# Nanobody design review: DUF3558 domain-containing protein

Target sequence: MPAPHPPPDEHSDGTPFEPCTAFTAEELRGWGVDPSTVDDMSVEMHNLIRGCAWWQTNESWSLTINVLNASVERYLRPDKLLKLQEPVTVGGLSGAVNSSSGRQIHCDIVLPSRKAVVFFSVRVTSGREGALLVPDACNKAVDVATAVAGRLPQ

Starting nanobody: QVQLVESGGGLVQAGGSLRLSCAASGRLDDGANVGWFRQAPGKEREIVGAIFTLVLLTYYADSVRGRVTISRDYAQNTVYLQMNSLKPEDTAVYYCAAREFNLRSLSFEEKDIDYWGQGTQVTVSS

Modelled complex:
């Protein structure tokens, strides 16, 4: 039951992979998110980024999977906001691990798919008391990316 | 609470360059998306461009692509718009805009903006 989203355009058509329709409800539940919580995480104005997000039942954290036309190399360059920018190999794919220095805890696993990258982002909501089901953001992002890597067109 | 204050507007000859600054008071989250809009006389306000910070993507409208650059200085809490090769059609009031990262939407349309500047006039004479 994915949210409505615009079709790819020149900013996000580098891969046929579509995160909003790629997963079964069972897969999403297996990762710890509620399939009925889907949000359209596309940039609606110009479809610069396409993808969807799903939330843990109590909204303590989310999984976002996005596509944009870029290379993994872009995400290995130093950046003042990203505290961790390192190469990683996931499912035989050479990617990147990124996190920000902002107020919110998040971790991105960035994997290649043809002329695009796919982000596997886990974000933990700051300031939530009693968030007992909060994962380690990078461990969760790696787990999801590992499960999906073999499905990313090369 | 965040307030945005633009500066650097003025009169410039066609073909010239101008750099607008947008100082933020208070603490804008480092992950916030930032950008610029403009409104020409008799027209609706339109996006000039935006930085989608956490995915390291910068967008520019077709009407300005190749002639403008948006940047952000986190130490000075300031957003810049560098405009080159200015045309009379670029005459407008320019507004700085920011949207705190939204966990459910990445859009950067006028209705989504959390903080607006008051605007600075840019006039490009022929």
């Amino acid at each position: 039951m994915p949210a409505p989203h615009p079709p790819p355009d020149e900013h996000s058509d580098g891969t046929p992979f579509e995160p909003c329709t790629a997963f079964t409800a069972e897969e999403l539940r297996g990762w710890g998110v509620d399939p009925s919580t889907v949000d359209d995480m596309s940039v609606e104005m110009h479809n610069l980024i396409r993808g969807c997000a799903w939330w843990q039942t109590n909204e303590s954290w989310s999984l976002t999977i996005n596509v944009l036309n870029a290379s993994v190399e872009r995400y290995l360059r130093p950046d003042k906001l990203l505290k961790l920018q390192e190469p990683v190999t996931v499912g035989g794919l050479s990617g990147a691990v990124n996190s920000s220095s902002g107020r919110q805890i998040h971790c991105d696993i960035v994997l290649p798919s043809r002329k695009a990258v796919v982000f596997f982002s886990v974000r933990v909501t700051s300031g939530r008391e009693g968030a007992l089901l909060v994962p380690d953001a990078c461990n969760k992002a790696v787990d999801v990316a590992t499960a999906v890597a073999g499905r990313l067109p090369q | 609470q965040v307030q945005l204050v633009e500066s650097g507007g003025g009169l410039v000859q066609a073909g010239g360059s101008l750099r607008l600054s947008c100082a933020a008071s208070g603490r804008l989250d480092d992950g916030a998306n930032v950008g610029w809009f403009r409104q020409a006389p008799g027209k609706e306000r339109e996006i000039v461009g935006a930085i989608f910070t956490l995915v390291l993507l910068t967008y520019y409208a077709d009407s300005v692509r190749g002639r403008v650059t948006i940047s952000r200085d986190y130490a000075q809490n300031t957003v810049y718009l560098q405009m080159n090769s200015l045309k009379p059609e670029d005459t407008a009031v320019y507004y700085c805009a920011a949207r705190e990262f939204n966990l459910r939407s990445l859009s950067f349309e006028e209705k989504d903006i959390d903080y607006w500047g008051q605007g600075t006039q840019v006039t490009v004479s022929s």

The structures were modelled rather than measured, so every effect on binding is a prediction.

1. The starting nanobody was the first reference, the design to beat. This step made two swaps in it, Leu54→Ala in CDR2 and Arg104→Asn in CDR3. Leu54 had grazed the target's His106, Asp108 and Arg123, while Arg104 had rested on target Trp55 and formed salt bridges with Asp39 and Glu59. Carrying both swaps, the modelled complex appeared far less stable than the reference. No reliable pose emerged. Losing the positive charge was a plausible cause, but the swaps were not separated.

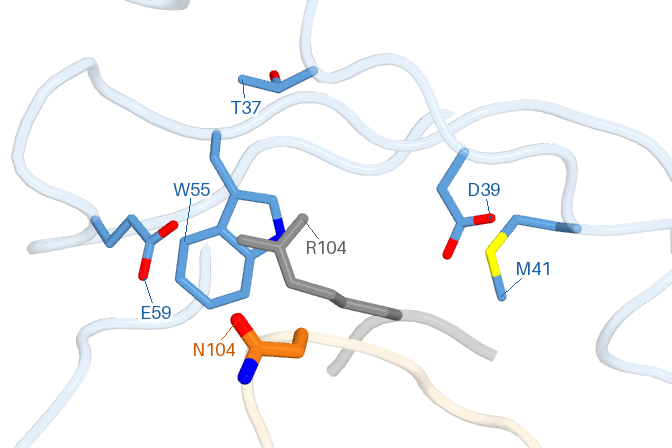
Arg104→Asn beside target Asp39, Trp55 and Glu59, with the old side chain gray, the new one orange and target residues blue. In every panel, a dashed line is a polar contact in that particular model; the description keeps to bonds found in a majority of the models.

2. Phe52→Asn replaced a CDR2 ring that had lain against the target's Val43 and Leu48. The swap was predicted to compromise binding severely. The nanobody could not be placed with confidence, perhaps because a small polar amide was a poor partner for two hydrophobic side chains.

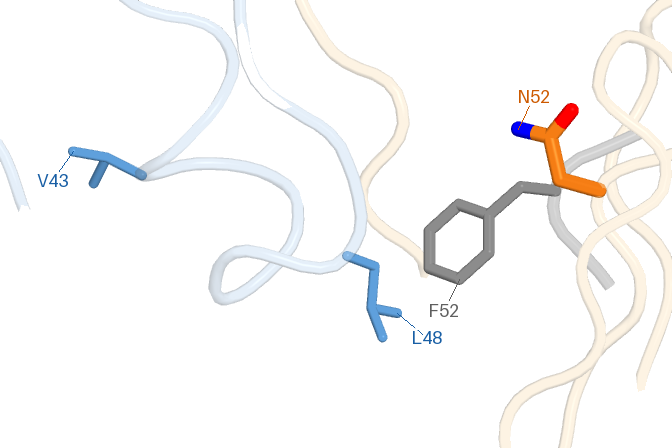
Phe52→Asn with target Val43 and Leu48.

3. Ser105→Phe enlarged a CDR3 residue that had only brushed target Met41. It appeared detrimental to predicted binding. The new ring met target Arg123, but the pose shifted, and the binder's Ile47, Phe52 and Leu57 lost their respective contacts with target Met45, Val43 and Ile49. Although binder Leu106 picked up Met45, accommodating the ring probably cost more packing than it supplied.

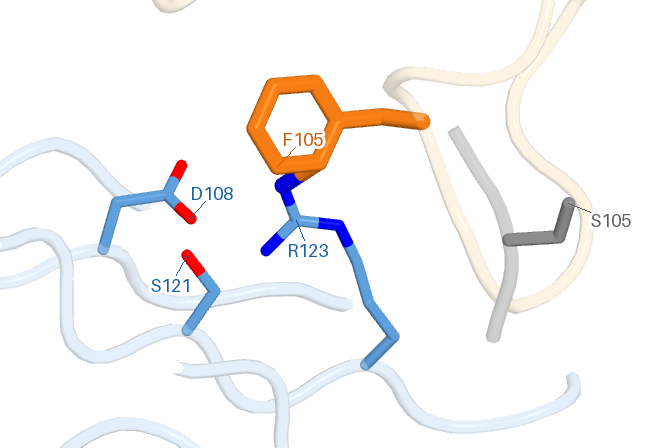
Ser105→Phe near target Asp108, Ser121 and Arg123, with the old binder laid onto the new pose.

4. Arg27→Tyr in CDR1 came with Arg104→Tyr. Arg27 had made glancing contact with target Arg103, whereas Arg104 had paired with target Asp39 and Glu59. The computed result was a large regression from the reference. Without a dependable pose there were no new contacts to read, though tyrosine could not have supplied the charge for those salt bridges.

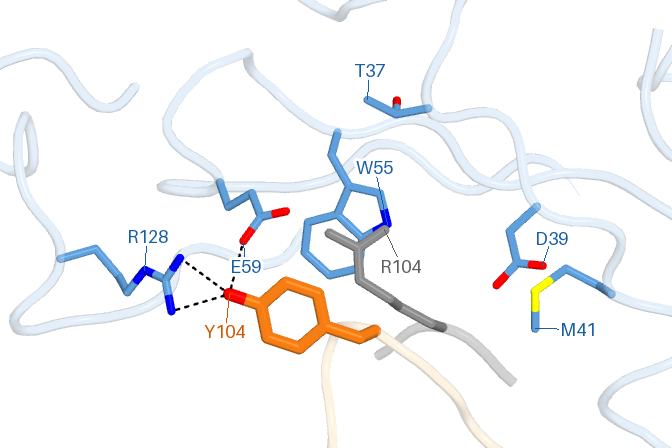
Arg104→Tyr with target Asp39, Trp55, Glu59 and Arg128.

5. Arg104→Trp alone replaced the arginine that had engaged the target's Asp39, Trp55 and Glu59. With this swap, the modelled complex appeared much less stable than the reference. Tryptophan lay against Trp55 and Glu59 but formed no salt bridges. The pose moved, giving binder Ser105 a hydrogen bond to target Glu44 and breaking the same hydrophobic contacts as in step 3. Aromatic surface seemed unable to stand in for charge.

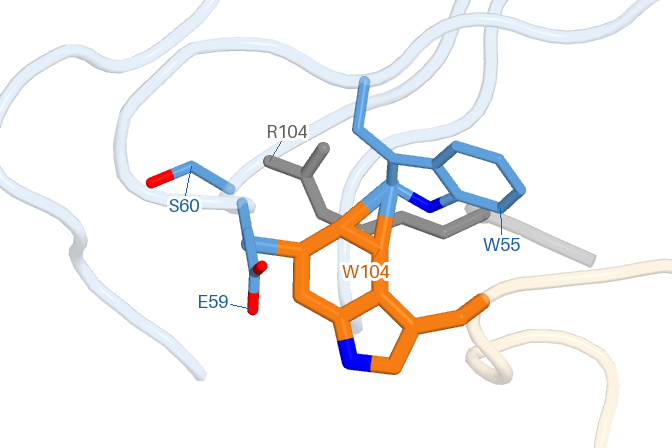
Arg104→Trp near target Trp55, Glu59 and Ser60, with the old binder overlaid on the new pose.

6. Leu103→Ser and Arg104→Tyr changed adjacent CDR3 residues. Both had touched target Trp55, with Leu103 also reaching Arg123 and Arg104 the two acids. The pair was predicted to compromise binding. In a shifted pose, the serine only skimmed Arg123, and the tyrosine kept Trp55 without the salt bridges. Binder Ser107 gained a hydrogen bond to target Glu44, apparently too little to offset the lost charge and packing.

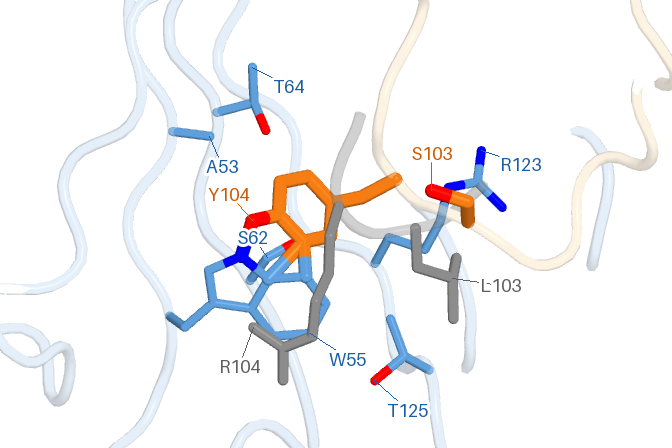
Leu103→Ser and Arg104→Tyr near target Trp55, Arg123 and Thr125, with the old binder laid onto the new pose.

7. Tyr59→Leu in CDR2 accompanied Phe108→Ser in CDR3. Tyr59 had contacted target His46 and Leu48, hydrogen-bonding to the histidine, and Phe108 had grazed target Met45. Together the swaps appeared highly detrimental to predicted binding. Leucine touched target His11 and Leu48, serine brushed target Glu44, and the pose shifted with the same losses as in step 3. The missing hydrogen bond may have mattered, but neither swap was tested alone.

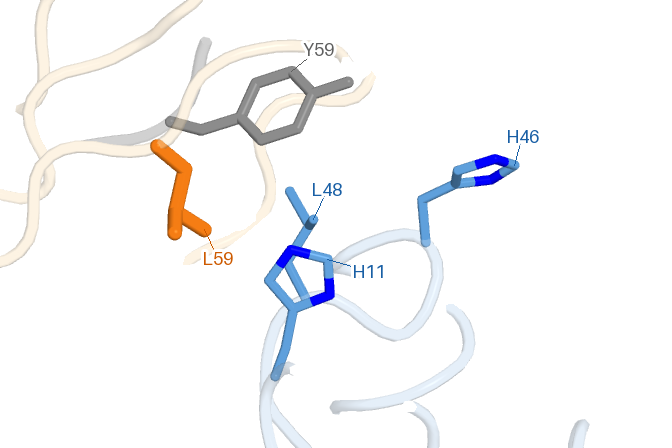
Tyr59→Leu with target His11, His46 and Leu48.

8. Phe52→Lys was combined with Leu106→Val in CDR3. Phe52 had covered target Val43 and Leu48, and Leu106 had sat against target Met41 and Ile49. The prediction was a steep regression from the reference. No trustworthy pose was found. A charge facing hydrophobic residues would fit the reading of step 2, although the shorter valine could also have contributed.

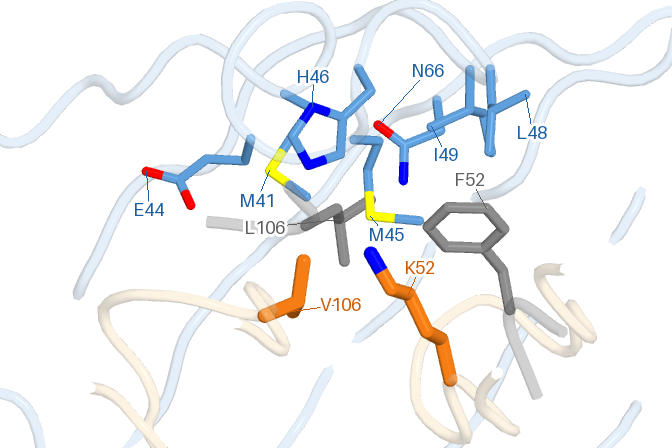
Phe52→Lys and Leu106→Val with target Met41, Met45, Leu48 and Ile49.

9. Arg104→Tyr was next made alone, at the contact with target Asp39, Trp55 and Glu59. Carrying it, the modelled complex appeared far less stable than the reference. Tyrosine retained only Trp55. The shifted binder gained hydrogen bonds to target Glu44 and His46, but its Val55 lost a backbone hydrogen bond to target Tyr75. This swap sufficed for a large loss, probably through the missing salt bridges. The contacts did not explain why step 6 was milder.

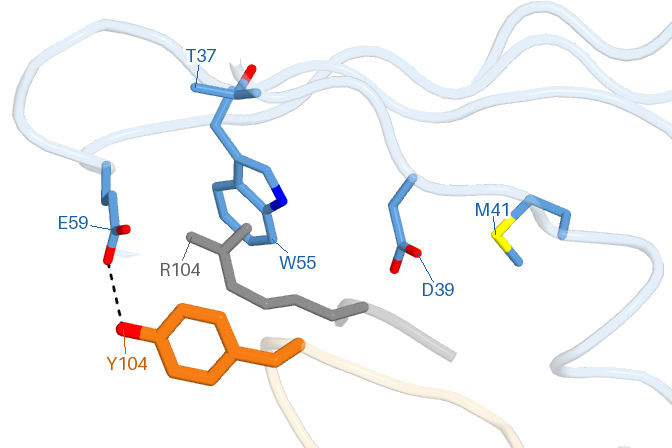
Arg104→Tyr with target Asp39, Met41, Trp55 and Glu59.

10. Leu54→Gly and Leu103→Gly removed two binder side chains. Leu54 had lightly touched target His106, Asp108 and Arg123, and Leu103 had leaned on target Trp55 and Arg123. The swaps were predicted to weaken binding. Both glycines made only marginal contact, and the pose moved, again with the losses of step 3. Reduced packing or floppier loops could have been responsible.

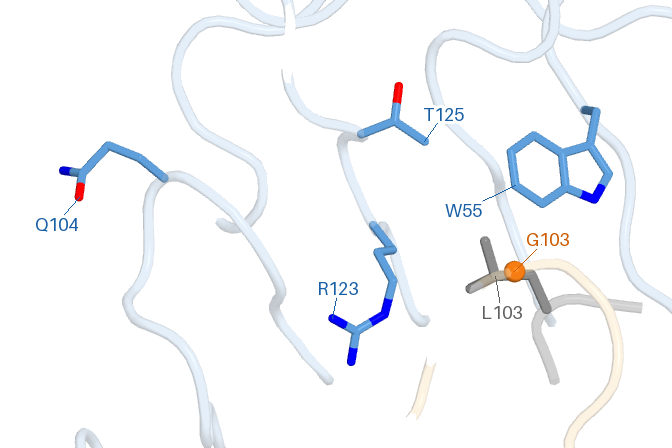
Leu103→Gly with target Trp55, Gln104, Arg123 and Thr125.

11. Arg104→Ala cut back the side chain that had spanned target Asp39, Trp55 and Glu59. It appeared detrimental to modelled binding. Alanine scarcely reached target Asp39, Met41 and Trp55, and the salt bridges were gone. The penalty was smaller than with tryptophan or tyrosine alone, suggesting that uncharged bulk added a cost beyond the loss of charge.

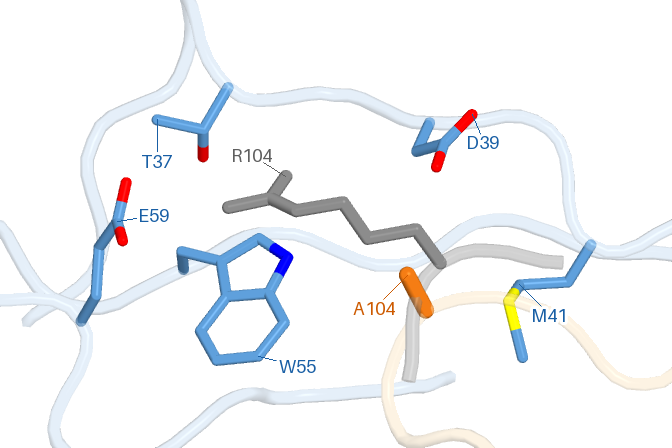
Arg104→Ala with target Asp39, Met41, Trp55 and Glu59.

12. Asp30→Asn in CDR1 came with Arg104→Leu. Asp30 had grazed target Leu81, and Arg104 had bridged the acids beside target Trp55. The computed outcome was a large regression from the reference, which was still the starting nanobody. Asparagine kept the faint Leu81 contact, while leucine held only Trp55. Lost salt bridges were again the likeliest cause, though an effect at position 30 could not be excluded.

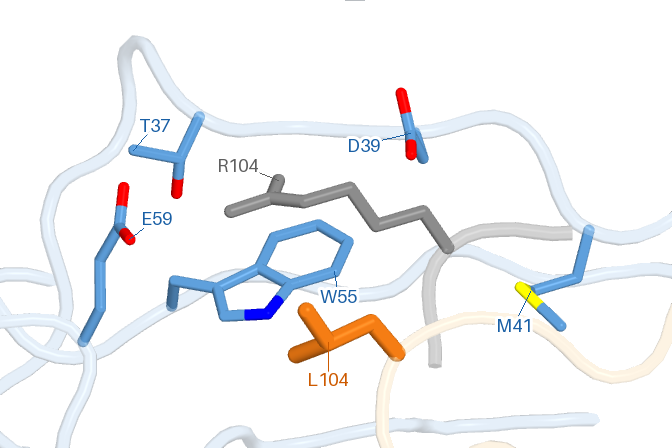
Arg104→Leu with target Asp39, Trp55 and Glu59.

13. Thr53→Ser in CDR2 and Asn102→Asp in CDR3 altered residues that had brushed target Leu81 and Met41, respectively. With both swaps, the modelled complex appeared more stable than the reference, and this design became the new reference. Both contacts stayed faint, but binder Phe52 gained packing against target Ile49. The benefit may have been indirect, through loop shape, and could not be assigned to either swap.

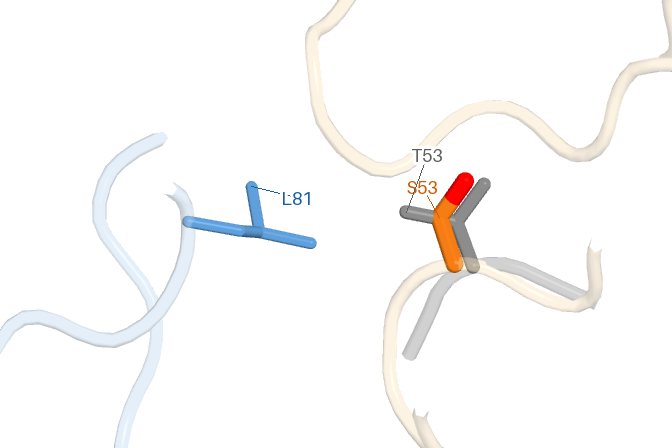
Thr53→Ser with target Leu81.

14. Asp102→Ser changed the newly adopted aspartate, which had hardly touched target Met41. The swap was predicted to compromise binding, so Asp102 stayed. Serine was equally peripheral. Binder Leu106 gained target Val43, but binder Phe52 and Val55 lost target Ile49 and Leu68, respectively. This suggested that aspartate helped position other residues rather than gripping the target itself.

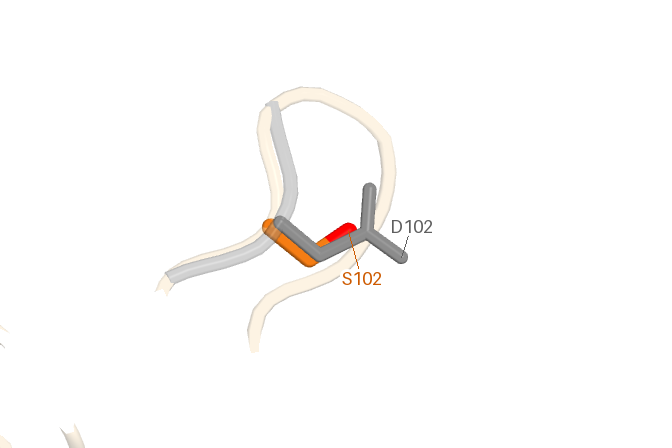
Asp102→Ser, with no target residue near enough to be drawn.

15. Leu54→Ile changed a side chain that, in the current reference, had nestled against target Leu81 and His106. It appeared strongly detrimental to predicted binding. Isoleucine only skimmed target Asp108, Phe119 and Arg123, while binder Val55 and Leu56 lost target Leu68 and Arg74, respectively. As the two amino acids are isomers, the likely problem was shape, with branching next to the backbone disturbing CDR2.

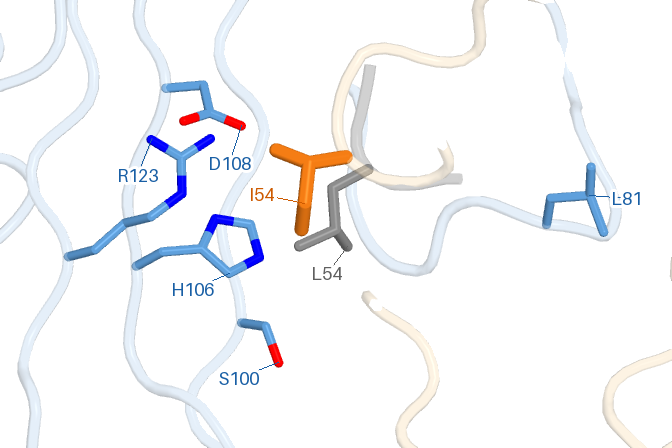
Leu54→Ile with target Leu81, His106, Asp108 and Arg123.

16. Val55→Phe enlarged a CDR2 residue that had touched target Leu68 and Phe119 and made a backbone hydrogen bond to Tyr75. The prediction was a large improvement on the reference, and the swap was carried forward. Phenylalanine kept those interactions and also reached target Ile49 and Asn66. Elsewhere, binder Asp29 met target Gly102, Asp30 hydrogen-bonded to target Ser101, and Glu100 formed a salt bridge with target Arg103. The ring probably filled a mostly hydrophobic space that valine had left partly empty.

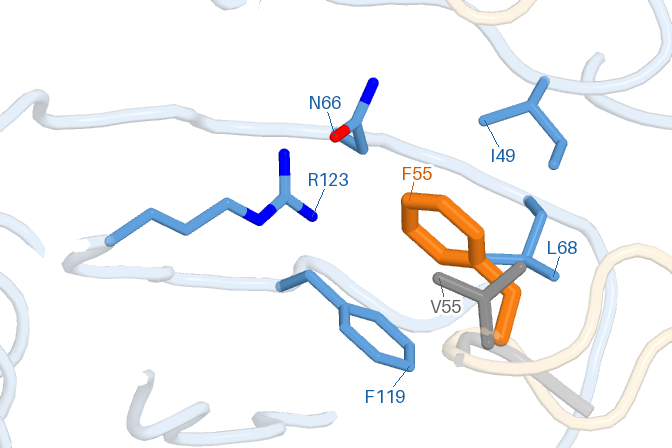
Val55→Phe with target Ile49, Asn66, Leu68 and Phe119.

17. Asp29→Gln in CDR1 was paired with Phe52→Tyr. Asp29 had touched target Gly102 and held Arg103 through a salt bridge and a hydrogen bond to its backbone. Phe52 had contacted target Val43, Met45 and Ile49. Carrying both swaps, the modelled complex appeared less stable than the reference. Tyrosine lay against target Val43, Leu48 and Ile49, but glutamine found no lasting partner. The polar links gained by binder Asp30 and Glu100 also disappeared, pointing to position 29 without isolating it.

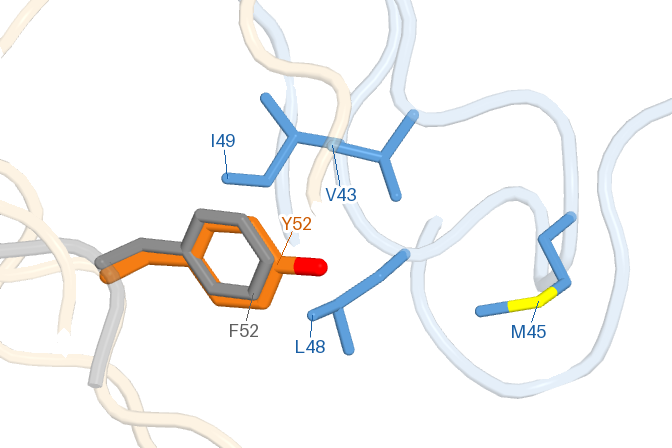
Phe52→Tyr with target Val43, Met45, Leu48 and Ile49.

The best design came from step 16 and carried Thr53→Ser, Val55→Phe and Asn102→Asp. It was predicted to bind far better than the starting nanobody, with a confidently modelled interface.

Final nanobody: QVQLVESGGGLVQAGGSLRLSCAASGRLDDGANVGWFRQAPGKEREIVGAIFSLFLLTYYADSVRGRVTISRDYAQNTVYLQMNSLKPEDTAVYYCAAREFDLRSLSFEEKDIDYWGQGTQVTVSS

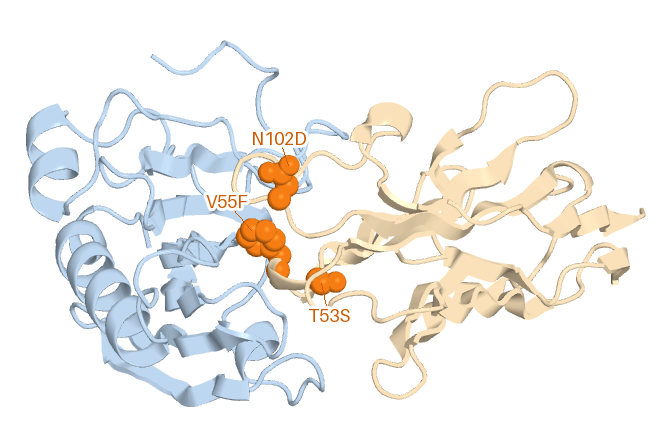
The whole final complex, with the target pale blue, the binder pale orange and side chains that differ from the start shown as orange spheres.

The predictions favored arginine at binder position 104, resting on target Trp55 and pairing with Asp39 and Glu59. They also favored a hydrophobic CDR2, with Phe55 against target Ile49, Leu68 and Phe119, Phe52 against target Val43, Met45 and Ile49, and leucine rather than isoleucine at position 54. At binder position 102, aspartate was preferred to serine despite little direct contact.

Support for keeping the binder's acidic Asp29, hydrogen-bonding Tyr59 and hydrophobic Leu103 and Leu106 was weaker, because each was changed only in a paired swap. The models disfavored every uncharged residue tried at binder position 104, asparagine at 52 (and probably lysine), and a bulky ring at 105. Every step that shifted the pose also lowered predicted binding, so the predictions favored adding packing while preserving the existing fit.